The surface covered by this binder combined a helical patch, where acidic side chains flank an alanine and a leucine, with a neighbouring loop bearing an aspartate. It belongs to a MarR-family DNA-binding transcriptional regulator from Actinomycetes, and the binder was a helical miniprotein of 94 residues. All structures and binding effects described here were predicted by computation, and none is an experimental measurement.

Target sequence: MTVNNSDNSPEPVAGPANDLGVLISTLYRAFERELWQALAERGFADLGARHGSVLAHLRPEGVRAVELSRASGQHKQIVGTIVDELEALGYVERRPDPGDRRAKLVVPTERGIAQRAAAAEVITAYERRQTELLGPERFAQFRAALRELTDAARSAD

Starting binder sequence: SEESSEFAKHVIKLVKAVRKKEFELLEELKKELKKIEEVASEGVKDVIKKLQSVIEELISASESGGELSTEEGRQKYRNKIKALYKEYLEKLNQ

In silico complex, binder last:
Amino acid sequence: MTVNNSDNSPEPVAGPANDLGVLISTLYRAFERELWQALAERGFADLGARHGSVLAHLRPEGVRAVELSRASGQHKQIVGTIVDELEALGYVERRPDPGDRRAKLVVPTERGIAQRAAAAEVITAYERRQTELLGPERFAQFRAALRELTDAARSAD
Amino acid sequence: SEESSEFAKHVIKLVKAVRKKEFELLEELKKELKKIEEVASEGVKDVIKKLQSVIEELISASESGGELSTEEGRQKYRNKIKALYKEYLEKLNQ
């Protein structure tokens, strides 16, 4: 018995504005805008999304540029340019790698560490607001599903 | 802001020029920073002037063939430039 089959179909969603790719990009752009605006209000207005791809992969002990390139998925030359900008702005510095004197580590400065801490707080506040919007059960389900899809996407690479 | 973004771009160019030993760029960078100083808010003009003085030191040091030939010498100047950028940001927030 499929009592609702003929008339229970949801109304068609208008056009391609609601396809998965548009929904993902719309949500990401909104998240990105809120993140960088909040960071700017906390004293990090000289940073933007291009820097975030490198900053997110730093470790306190330092990371080689080739590792940043691999982790961010960006070409080595682009990463080098971003690291130069971050060094100029005082977020990172290059130090000799104690394990290989020919190599340099990209190390966050005190300002770089403060920025990472501020970003973590902003992201936590953003997730709290999404939890309030959807309710804790629905947000938890959304986050779990998103994790599964992103893990699958990373494994296929 | 547009003004603070333009200043940051020149700070980046200056630090890169010192790191890569592209000292021929310093005279042009000095001229561009003078243009930025002339339209800058009063709160940050003094910091921009200090940065121009550092560029004059760099030009002089680049002609002497000594201090800037070493990574330590170049790092000293990059540290001065970054400290001035930090001061600029502090004054911008006042």

At the outset, the binder's first helix lay across the helical patch. Its I12 rested on target E85, A88 and L89, V15 on A88 and K16 on D84, while R19 formed a salt bridge with target D84, close to the like charge of target R94. From the fourth helix, K82 met target A88, and Y85 lay against target D46 and L89.

The first trial, Y85L, ranked far worse than the starting design, which remained the reference. The tyrosine had hydrogen-bonded to target D46 while spanning the loop and the helical patch, and with leucine the binder could not be placed reliably. Leucine has neither the hydroxyl nor the reach, and either loss could have mattered.

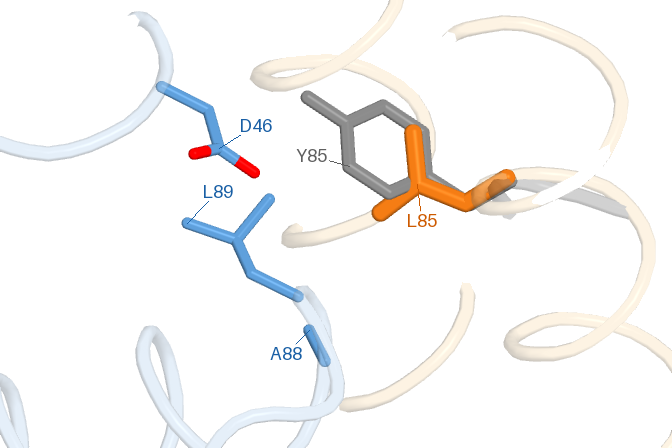
Y85L is laid onto the earlier pose, with the old side chain in gray, the new one in orange and target D46, A88 and L89 in blue. These views use one predicted model apiece and draw its polar contacts as dashes; the text follows the consensus of the predictions, so the two can differ.

With V11Y/K20Y, the modelled interface improved, and this variant became the reference. Where V11 had only grazed target A88, Y11 packed against A88 and L89 and hydrogen-bonded to the A88 backbone. Binder K16 also gained packing and a salt bridge with target E85. Y20, like the lysine before it, merely brushed target D84. The contacts point to Y11, whose ring suits a nonpolar patch, but the two changes were never separated.

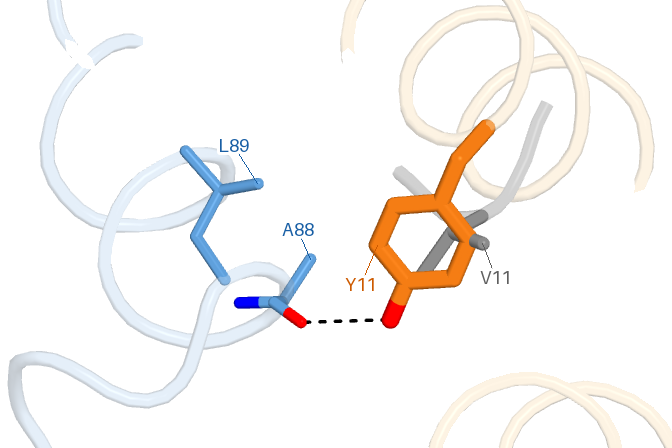
V11Y is shown with target A88 and L89.

S5K was predicted to impair binding severely. The serine had sat at the edge of contact with target A45, and the lysine variant had no dependable docking arrangement. A long, charged side chain may be hard to accommodate beside this loop.

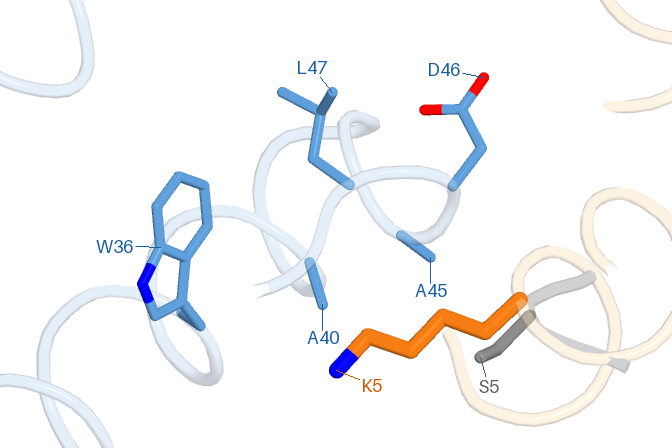
S5K is overlaid on the earlier pose near target W36, A40, A45, D46 and L47.

The pair S5Y/I12Q ranked far below the reference. Light contact between S5 and target A45, and packing of I12 on target E85 and L89, gave way to an uncertain placement. Bulk beside the loop or a polar amide on the nonpolar patch could each have been responsible.

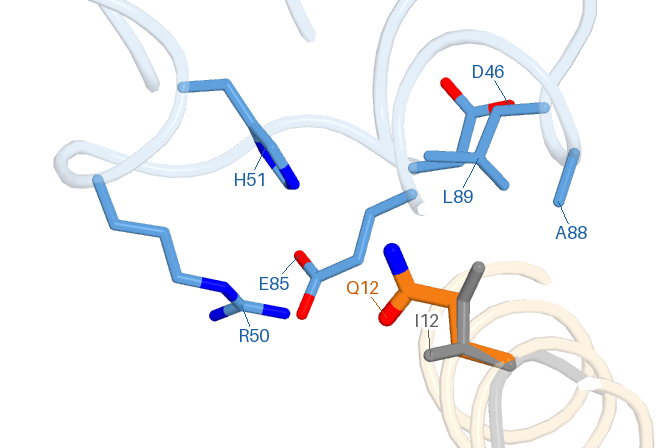
I12Q is overlaid on the earlier pose among target residues including E85, A88 and L89.

Under S5E, the modelled interface deteriorated. The glutamate gave up the serine's slight touch on target A45 and found no lasting partner, and a new salt bridge from binder R19 to target E87 did not compensate. Since lysine had also fared poorly, the sign of the charge seemed unlikely to be the whole explanation.

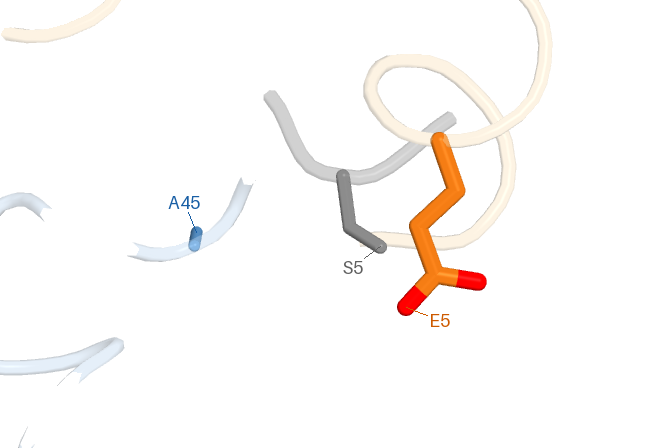
S5E is shown beside target A45.

Next, I12T/Y20L ranked far worse. I12 had covered target E85 and L89 and Y20 had skimmed target D84, but the variant yielded no trustworthy complex. Threonine would bring a hydroxyl up to the target leucine, a plausible cost, although its effect cannot be told apart from that of losing Y20.

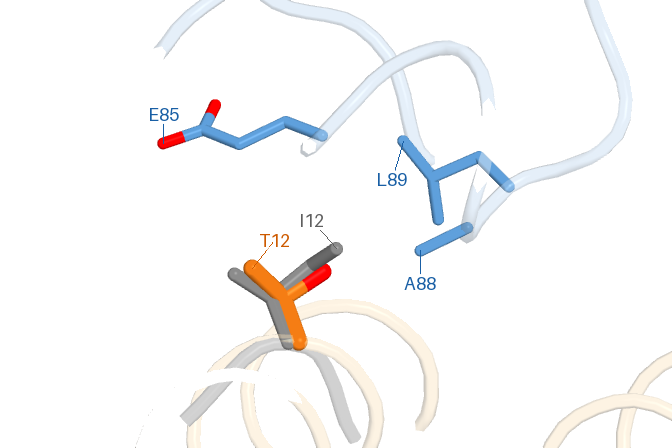
I12T is laid onto the earlier pose with target E85, A88 and L89.

I12V was predicted to improve binding and was carried forward. Valine packed on the same target residues as isoleucine, E85 and L89, so those contacts do not explain the gain. Perhaps removing one carbon, while staying nonpolar, let the helix seat more comfortably.

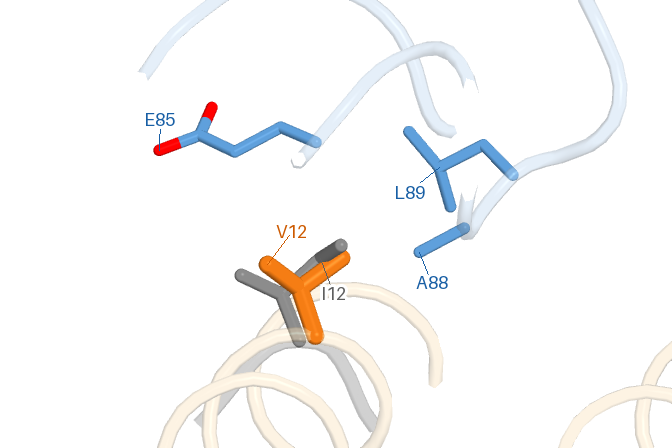
I12V is shown against target E85, A88 and L89.

S5R ranked far worse than this new reference, in which S5 hydrogen-bonded to the backbone of target A45. Arginine lost that bond and made only glancing contact with target A40 and A45. Its polar end probably lay too far from the helix to stand in for the short serine hydroxyl.

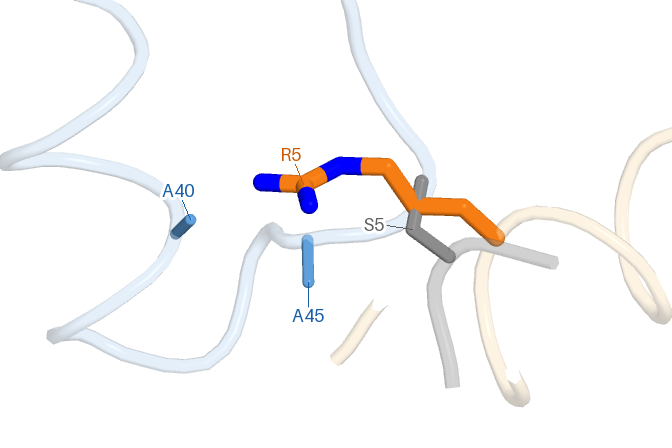
S5R is shown with target A40 and A45.

One position earlier, S4L improved the modelled interface and joined the reference. S4 had scarcely reached target A45, whereas leucine packed against both A45 and D46. Binder S5 now also packed on target A45, and binder Y85 on target D46, suggesting that the added nonpolar surface helped settle this end of the binder against the loop.

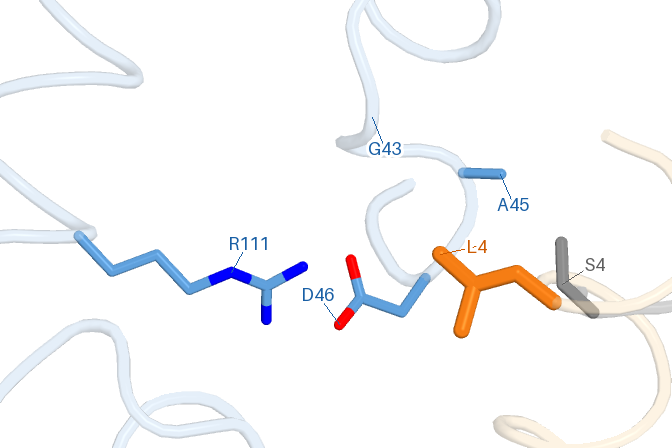
S4L is shown with target G43, A45, D46 and R111.

A8P ranked worse. Proline kept the alanine's contact with target D46, and binder R19 gained a salt bridge to target E87, but L4 lost its packing on target A45 and D46, and S5 its packing on A45. Proline lacks the amide hydrogen that a helix uses for backbone bonding, so it may have distorted the turn carrying those two residues.

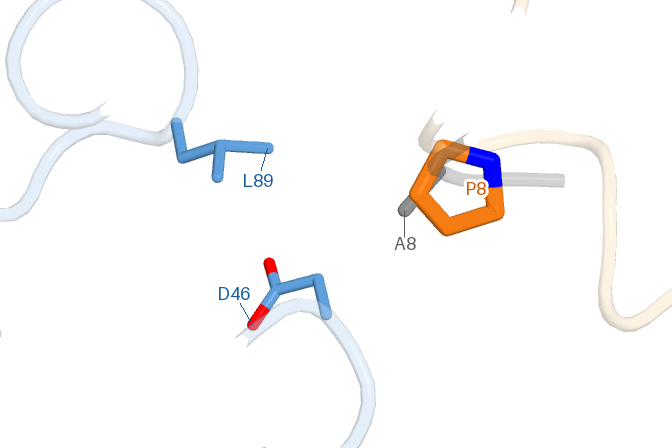
A8P is shown with target D46 and L89.

Y85L, now made in the updated reference, again ranked far worse. The tyrosine's hydrogen bond to target D46 and its packing on D46 and L89 were replaced by an unresolved binding mode. The contacts added along the first helix apparently could not substitute for it.

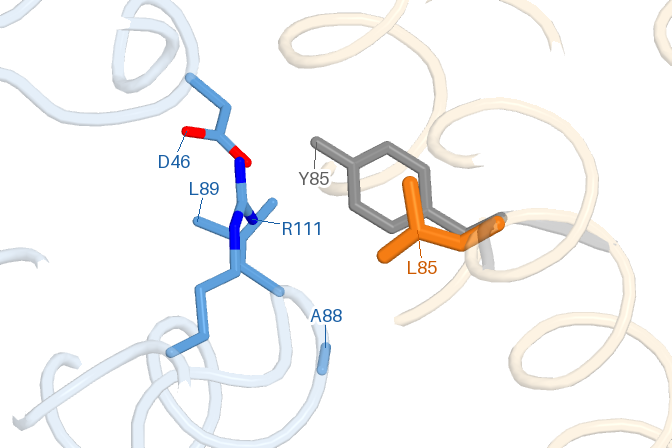
Y85L is overlaid on the earlier pose with target D46, A88, L89 and R111.

The change L4M was predicted to impair binding. Methionine still lay against target A45 and D46, but neighbouring binder S5 no longer packed on A45. The branched, less flexible leucine may hold this turn against the loop more steadily.

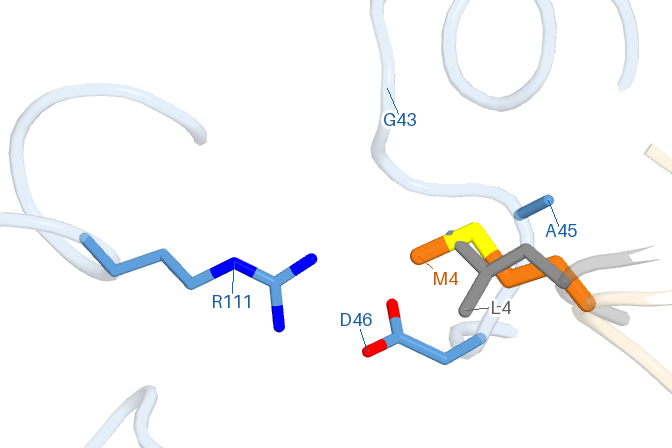
L4M is shown with target G43, A45, D46 and R111.

With H10F, the modelled interface deteriorated sharply. The histidine had made no persistent contact with the target, yet the variant could not be docked with confidence. The contacts offer no explanation, though an indirect effect on the binder's own fold is possible.

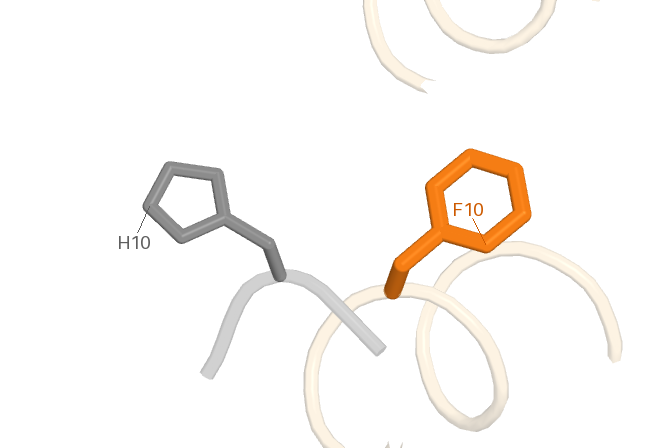
H10F is shown with no target residue close enough to draw.

E63S, in the third helix, left the ranking essentially unchanged and was not kept. Neither glutamate nor serine engaged the target steadily, consistent with a position that contributes little to the interface.

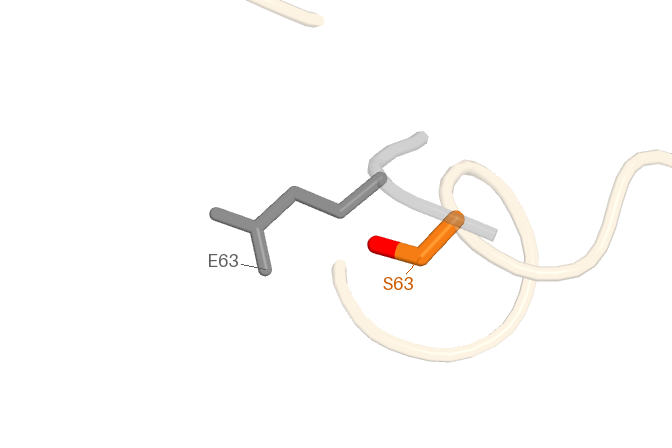
E63S is shown without target residues, as none lies nearby.

Y85F was predicted to impair binding greatly. Phenylalanine retains the ring that had rested on target D46 and L89, but the variant found no reliable position on the target. Because only the hydroxyl was removed, its hydrogen bond to D46 looks like the critical feature, which would also account for both leucine results.

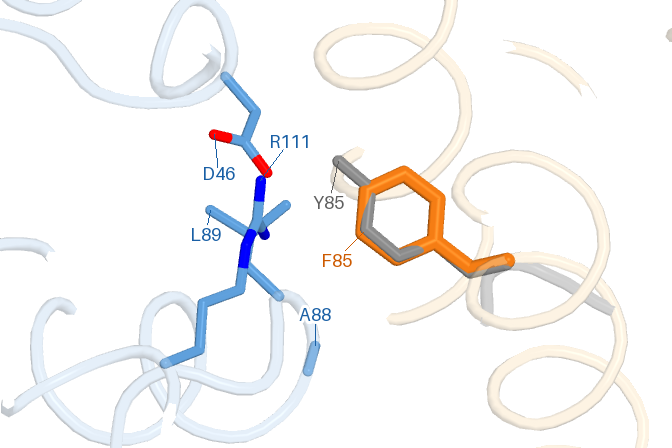
Y85F is laid onto the earlier pose beside target D46, A88, L89 and R111.

R19I ranked far below the reference. Arginine had both packed and formed a salt bridge with target D84, whereas isoleucine held no stable contact. The binder shifted, its S5 losing packing on target A45 and its own L89 losing packing on target R111. The charge pair probably helped to keep the whole binder in register.

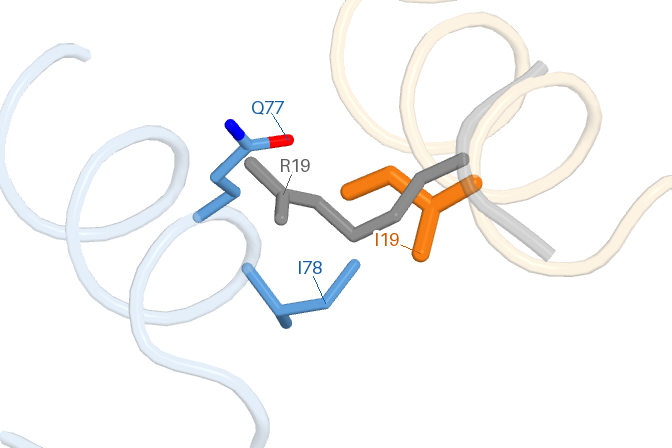
R19I is shown with the old binder laid onto the new pose, near target Q77 and I78.

S5V made the modelled interface deteriorate greatly. Serine's packing on target A45 dwindled to a faint touch with valine, and binder L89 lost its packing on target R111. Even this modestly larger side chain fared badly, in keeping with a site that prefers serine's small size, its short reach to the loop backbone, or both.

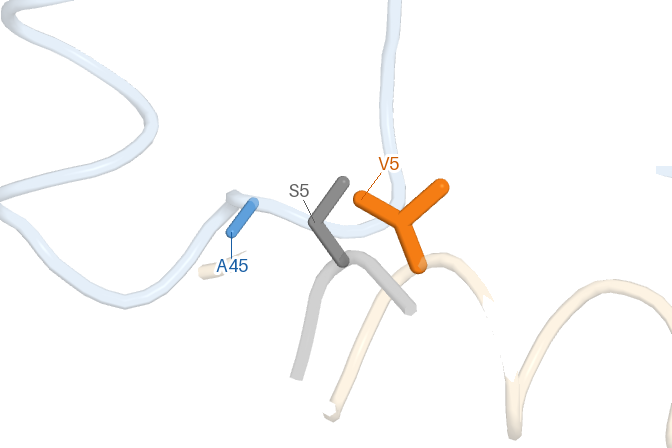
S5V is shown beside target A45.

The best design overall carried S4L/V11Y/I12V/K20Y. It ranked far better than the start, and its interface was predicted with confidence.

Final binder sequence: SEELSEFAKHYVKLVKAVRYKEFELLEELKKELKKIEEVASEGVKDVIKKLQSVIEELISASESGGELSTEEGRQKYRNKIKALYKEYLEKLNQ

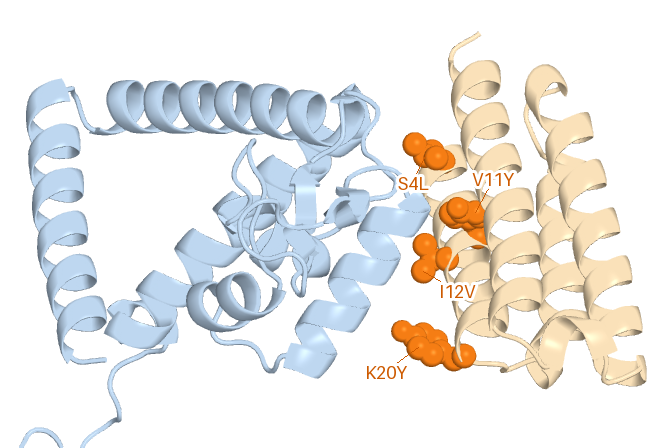
The whole final complex is shown with the target in pale blue, the binder in pale orange and the side chains that differ from the start as orange spheres.

Taken together, the predictions favored a binder that engaged both the target's loop and its helical patch. At the loop, they called for a tyrosine at binder position 85 to hydrogen-bond with target D46, a leucine at 4 over target A45 and D46, a small serine at 5 and a helix-friendly alanine at 8. Over target A88 and L89, they favored compact nonpolar side chains, with valine ahead of isoleucine at 12 and the untested V15 alongside. Tyrosines at 11 and 20 were favored as a pair, hydrogen-bonding in the final model to the target's A88 backbone and to D84, respectively. The acidic rim was met by basic residues, with binder R19 on target D84 and binder K16, which was never varied, on target E85.

The predictions argued against removing the Y85 hydroxyl, trading R19 for a nonpolar residue, enlarging position 5, or placing methionine at 4, proline at 8 or phenylalanine at 10. Polar residues at 12 also looked unfavorable, though they were only seen alongside other changes.